Nanobody design review: a helical, mostly nonpolar face of a DUF4267 domain-containing protein

The surface covered by this binder is built mainly from helices and lined with small and greasy side chains: alanine, valine, leucine and one exposed tryptophan, with glycines among them and an arginine near the edge of the contact area. It belongs to a DUF4267 domain-containing protein from Acidimicrobiales, and the binder is a nanobody of 120 residues. No experiment stands behind what follows: the structures, and every effect on binding, are a model's predictions.

Target sequence: MSHSRFALWSAGVVGVTRALTGLWFAAAPRRPAETWVGRDDATTLTLVRGIGGRDLAIGAGTLTALVRGDAVWPGLAASVASDLSDAVSGVVSLSGEHRTKTLAYAGGFTAIGAGALASALADRR

Starting nanobody: QVQLQESGGGLVQAGGSLRLSCAASGRTDGILIMAWFRQTPGKEREFVAAIALDLGATLYADSVKGRLTISRGNAKNTVSLQMNVLKPDDTAVYYCAAFVVEPSGFRIYWGQGTQVTVSS

Residues are numbered sequentially along each chain, not by an antibody scheme. In the starting model, all three CDRs meet the target. From CDR1, Leu32 lies against target Ala60, and Ile33 against Ala19, Leu20 and Leu23. From CDR2, Leu55 and Ala57 meet Val16, while Leu59 covers Leu20, Thr21 and Trp24. From CDR3, Phe99 and Phe106 share Ala60, and Ile108 reaches Leu23. The framework contributes too: Phe37, Phe47 and Trp110 make nonpolar contacts around Trp24, Ala27 and Ala28, Glu44 forms a salt bridge with Arg30, and the Arg45 side chain hydrogen-bonds to the backbone of Ala27. This design is the first reference.

The first variant carries I33V, in CDR1. It comes out ahead in the prediction and becomes the reference. Ile33 sits against target Ala19, Leu20 and Leu23, and Val33 keeps all three neighbors. Nearby, binder Phe37 gains contact with Leu23 and Trp24, while Ala57 loses its close contact with Val16. A plausible reading is that the slightly smaller side chain still fills this greasy spot while letting its surroundings settle differently.

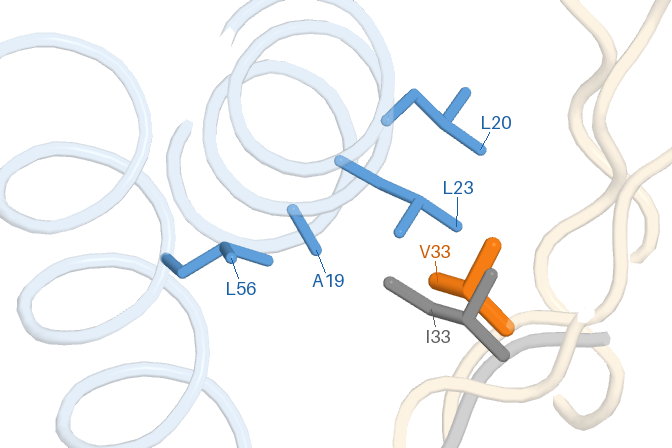
I33V in close-up, with the old side chain gray, the new one orange, and target residues Ala19, Leu20, Leu23 and Leu56 blue. Here and below, any dashes link polar atoms that lie close in one sampled model; the text counts only contacts that most of the models share.

Next door in CDR1, the substitution is L32V. This variant comes out far behind in the prediction, so the reference stays. Leu32 rests against target Ala60; Val32 loses that contact and only grazes Leu63. Contacts thin out elsewhere as well: Val33 leaves Ala19, Leu59 leaves Thr21, and Phe106 leaves Ala57. The likely reason is reach, since valine is shorter than leucine.

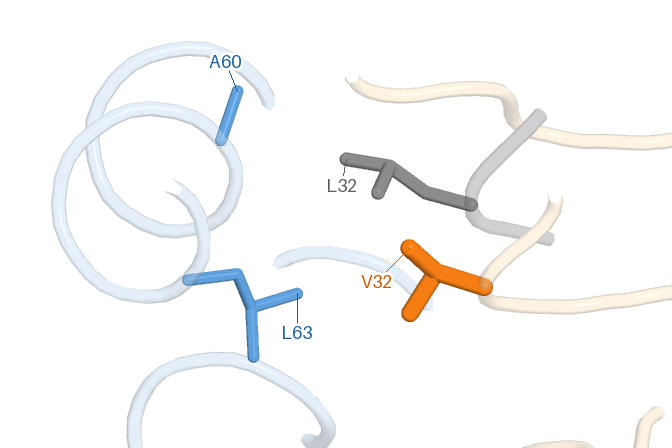
L32V in close-up, with target residues Ala60 and Leu63.

In CDR2, the substitution A57G comes out ahead in the prediction and is carried forward. In the reference, Ala57 makes only marginal contact with target Val16 and Leu20, and Gly57 does the same. Glycine removes a methyl group that was contributing little, but the contacts do not explain why the variant gains.

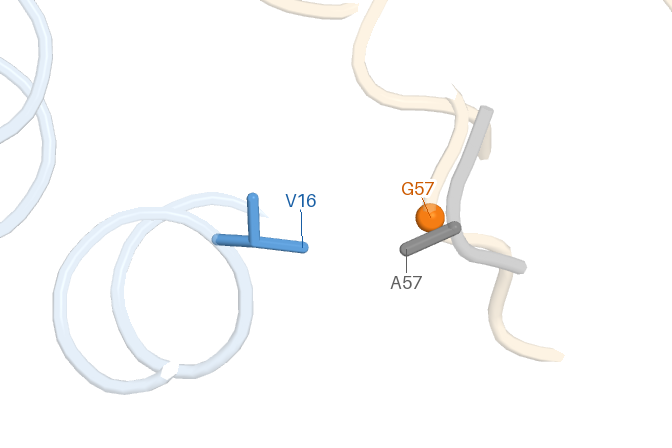
A57G in close-up, with target residue Val16.

Two substitutions come together in the next variant: D54E in CDR2 and F99V in CDR3. The pair comes out ahead in the prediction and forms the new reference. Asp54 just brushes target Val67, whereas the longer Glu54 lies firmly against it. Phe99 covers Leu56 and Ala60; Val99 keeps Leu56, gives up Ala60 and takes on Leu23. Around them, Ala50 now meets Leu20 and Ile108 meets Leu56, though Val33 loses Ala19. Longer reach at 54 and a smaller nonpolar group at 99 may both help, but with no variant separating them, neither can be given the credit.

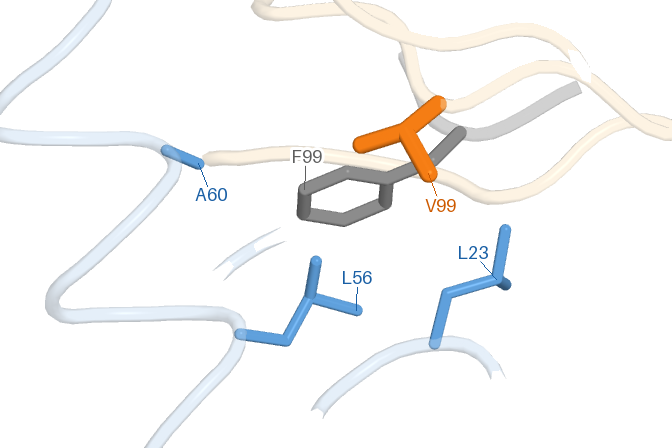
F99V in close-up, with target residues Leu23, Leu56 and Ala60.

A52E places a charged side chain in CDR2. The variant comes out level with the reference in the prediction and is not carried forward. Ala52 touches target Val16; Glu52 retains that and adds Leu63. Leu32 also gains Leu63, but Ala50 loses Leu20. Glutamate's carbon chain can make nonpolar contact, yet its charge finds no listed partner here, which may be why the extra reach brings no advantage.

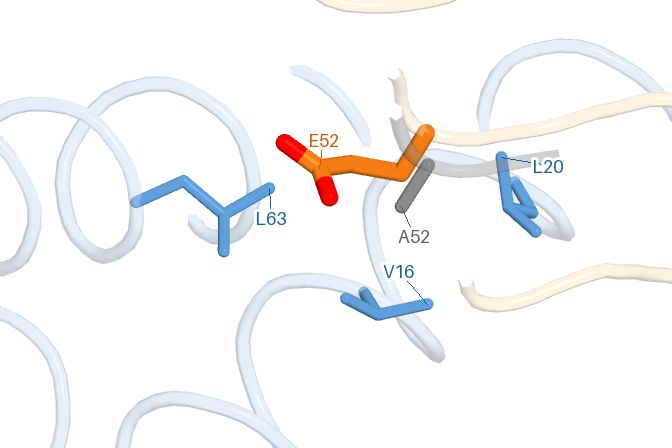
A52E in close-up, with target residues Val16, Leu20 and Leu63.

Position 32 returns with L32I. In the prediction this variant comes out level, and the reference is unchanged. Ile32 holds the same contact with target Ala60 that Leu32 makes, although Phe106 loses its own contact with that alanine. Isoleucine matches leucine in size and greasiness, which probably accounts for a milder result than valine gave.

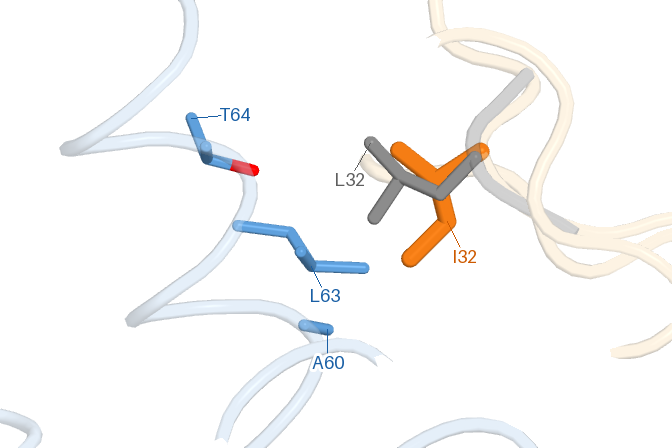
L32I in close-up, with target residues Ala60, Leu63 and Thr64.

D29S, also in CDR1, swaps a negative charge for a small polar group. It comes out level in the prediction, and the reference stands. Neither Asp29 nor Ser29 has a steady contact with the target, so a small effect is what one would expect.

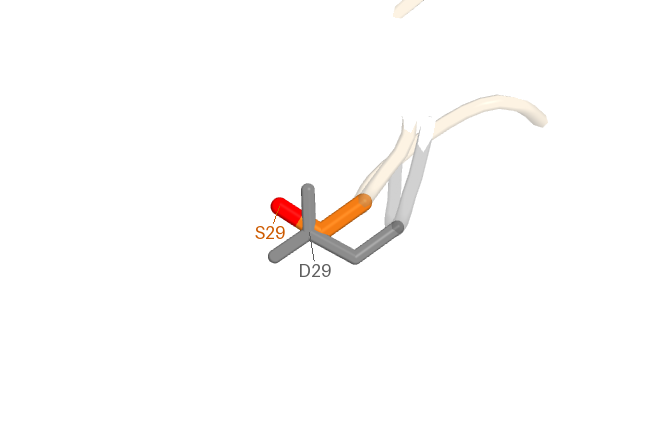
D29S in close-up, with no target residue near enough to be drawn.

The next variant combines A50G in CDR2 with V101I in CDR3. Together they come out level in the prediction, leaving the reference in place. Gly50 reduces Ala50's contact with target Leu20 to a graze, while Ile101 turns Val101's slight touch on Thr64 into a real contact. Leu32 gains Leu63 and binder Glu46 gains a salt bridge with target Arg31, but Glu54 loses Val67. Gains and losses may cancel, though the pairing hides what each substitution does alone.

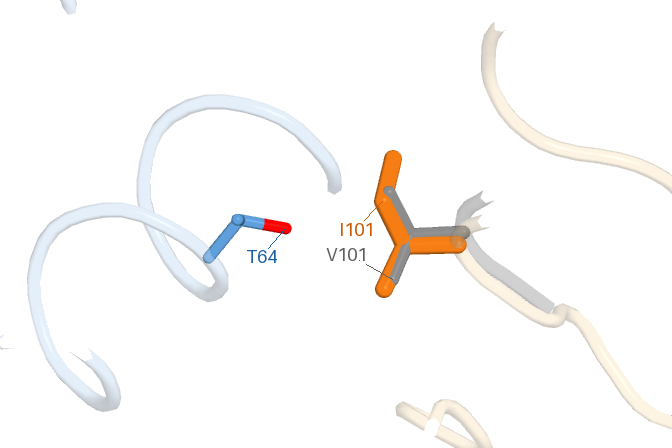
V101I in close-up, with target residue Thr64.

With E54R, the charge at position 54 in CDR2 is reversed. The variant comes out level in the prediction and is not adopted. Arg54 lies against target Val67 just as Glu54 does, and Leu32 gains Leu63. Both side chains are long enough to offer carbon to the valine, so contact here seems to depend little on the sign of the charge.

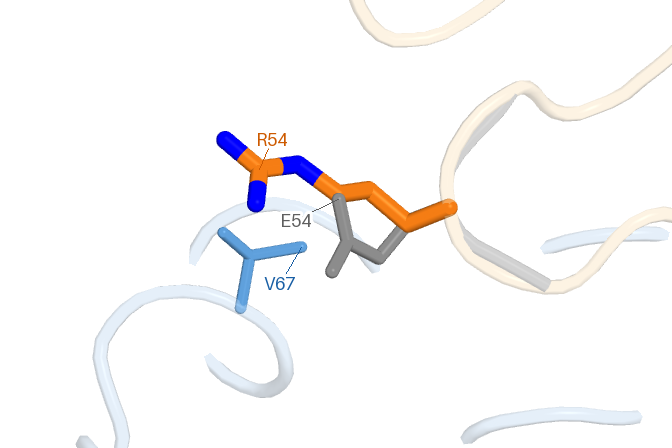
E54R in close-up, with target residue Val67.

A50Y puts a large aromatic ring in the middle of the CDR2 contact. This variant comes out far behind in the prediction, and the reference remains. Ala50 sits against target Leu20; for Tyr50 the model settles on no reliable placement, so there are no new contacts to interpret. The bulk of tyrosine in a spot occupied by alanine is the probable difficulty.

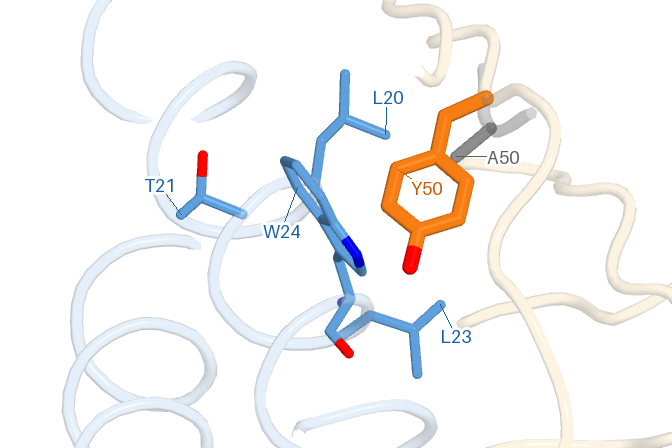
A50Y in close-up, with target residues Leu20, Thr21, Leu23 and Trp24.

In CDR3, F106W exchanges one aromatic side chain for a larger one. It comes out level in the prediction, so nothing is carried forward. Phe106 covers target Leu56, Ala57 and Ala60, and Trp106 covers the same three. Ala50 loses Leu20 along the way. Since the aromatic contact was already in place, the larger ring appears to add little.

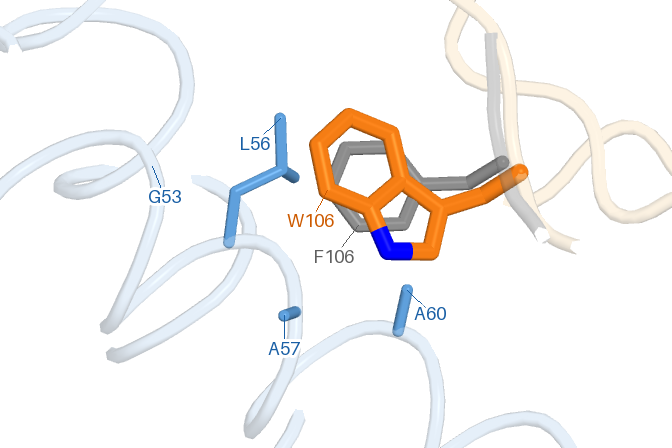
F106W in close-up, with target residues Gly53, Leu56, Ala57 and Ala60.

Another paired variant joins L32R in CDR1 to F106N in CDR3. The two come out level with the reference in the prediction, which therefore stays. Arg32 gives up Ala60 but reaches target Leu63, Thr64 and Val67 and hydrogen-bonds to Thr64, with the like charge of Arg68 close by. Asn106 only skims the three residues that Phe106 covers, while Val101 picks up Ala60. The long arginine may make up for the lost aromatic contact, but neither substitution is tested alone.

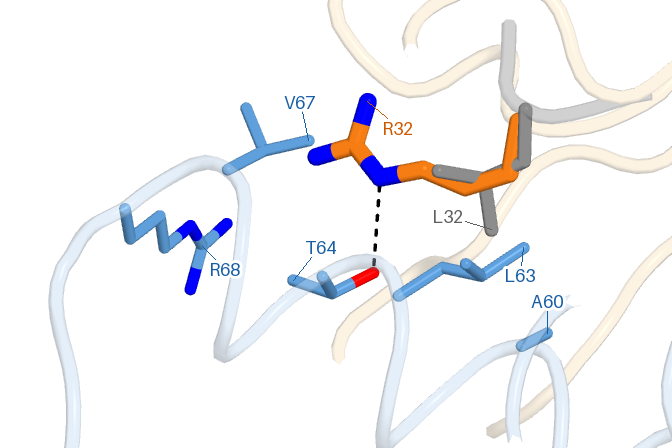
L32R in close-up, with target residues Ala60, Leu63, Thr64, Val67 and Arg68.

L59F, in CDR2, trades a branched side chain for an aromatic one. The variant comes out behind in the prediction and is set aside. Phe59 touches the same target residues as Leu59, namely Leu20, Thr21 and Trp24, so the contact list does not account for the drop. The ring's greater bulk may fit less comfortably.

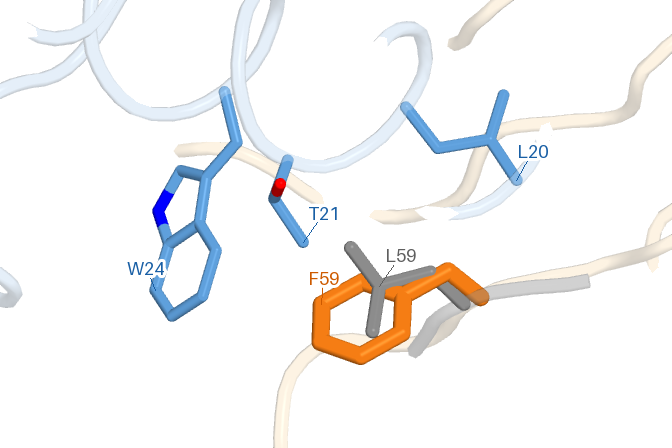
L59F in close-up, with target residues Leu20, Thr21 and Trp24.

L55I changes only where the side chain branches. This CDR2 variant comes out level in the prediction, and the reference holds. Leu55 rests against target Gly12 and Val16; Ile55 keeps Val16 but drops Gly12. The two side chains are equally greasy, which fits the small effect.

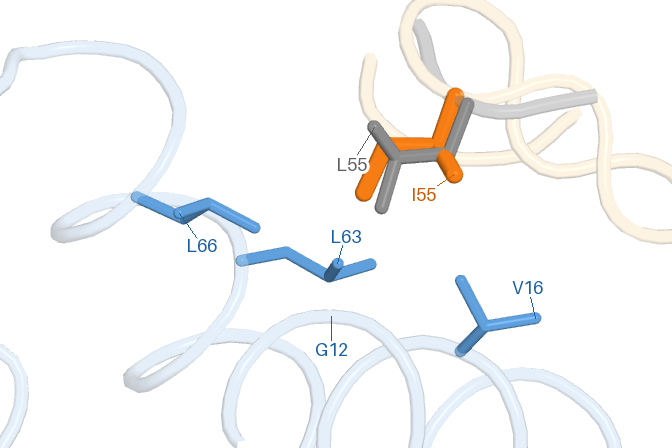
L55I in close-up, with target residues Gly12, Val16, Leu63 and Leu66.

F106Y adds a hydroxyl to the CDR3 aromatic. In the prediction it, too, comes out level and is not carried forward. Tyr106 keeps Phe106's contacts with target Leu56, Ala57 and Ala60, and its side chain gains a hydrogen bond to the backbone of Gly53. That bond may be offset by the cost of taking a polar group out of water.

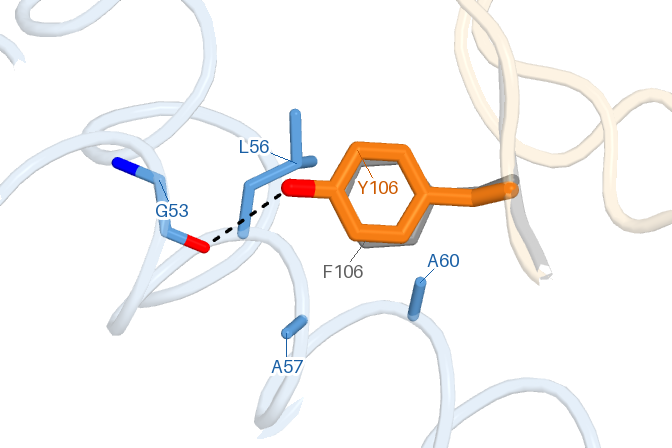
F106Y in close-up, with target residues Gly53, Leu56, Ala57 and Ala60.

A50D introduces a negative charge beside target Leu20. The variant comes out far behind in the prediction, and the reference is kept. Ala50 contacts that leucine, but the model finds no dependable placement for the Asp50 variant. A charged group facing a greasy side chain, with no known partner, is the likely problem.

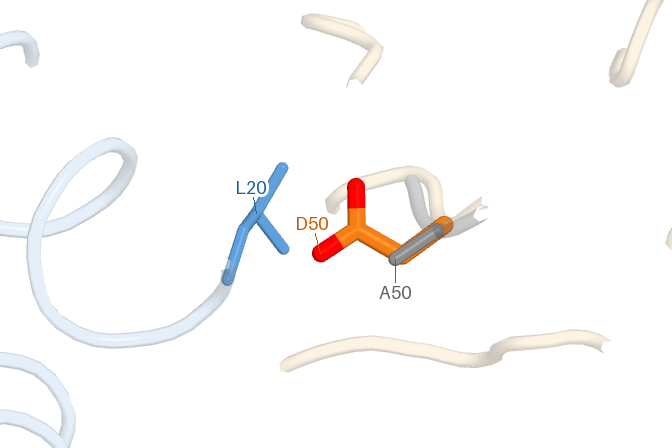
A50D in close-up, with the variant laid onto the earlier design's pose and target residue Leu20 shown.

The best design overall is thus the reference that combines I33V, A57G, D54E and F99V. It comes out far ahead of the starting nanobody in the prediction, and its modelled interface is a confident one.

Final design: QVQLQESGGGLVQAGGSLRLSCAASGRTDGILVMAWFRQTPGKEREFVAAIALELGGTLYADSVKGRLTISRGNAKNTVSLQMNVLKPDDTAVYYCAAVVVEPSGFRIYWGQGTQVTVSS

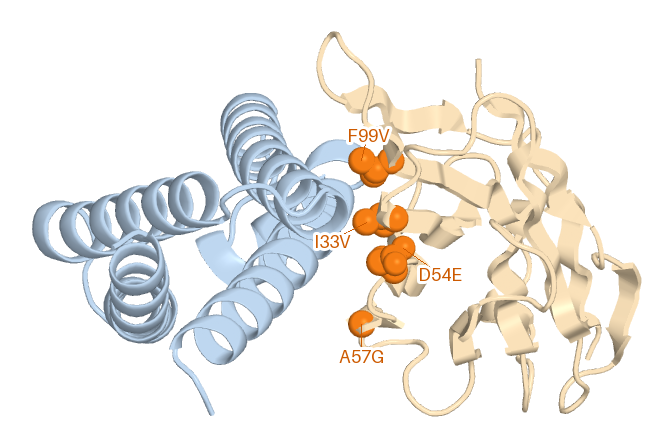
The whole final complex, with the target pale blue, the binder pale orange, and the side chains that differ from the start shown as orange spheres.

What this target wants, as far as the predictions go, is a closely fitted nonpolar surface with polar contacts at a few points. Position 50 favors something small: alanine serves well against Leu20, glycine is tolerated alongside V101I, and tyrosine and aspartate are both to be avoided. Position 59 favors leucine over phenylalanine against Leu20, Thr21 and Trp24. Position 33 favors valine over isoleucine, and position 57 glycine over alanine, though the reason for the latter remains unclear.

Position 32 needs reach. Leucine and isoleucine come out alike, valine is too short, and arginine is tolerated at least when paired with F106N. Position 55 accepts leucine or isoleucine against Val16. At position 106, phenylalanine, tyrosine and tryptophan all suit the patch formed by Leu56, Ala57 and Ala60, while asparagine has been seen only with L32R. Position 54 accepts a long side chain, glutamate or arginine, against Val67. Glutamate there and valine at 99 arrived together, so their separate worth is open. Positions 29 and 52 look permissive, offering little gain from the changes tried.

The framework contacts, including Glu44 with Arg30 and Arg45 with the backbone of Ala27, persist in the final model but were never varied. Keeping them is the cautious choice, not a tested lesson. The broader caution is that added bulk, charge or even an extra hydrogen bond is not predicted to help by itself; on this surface, fit appears to matter more.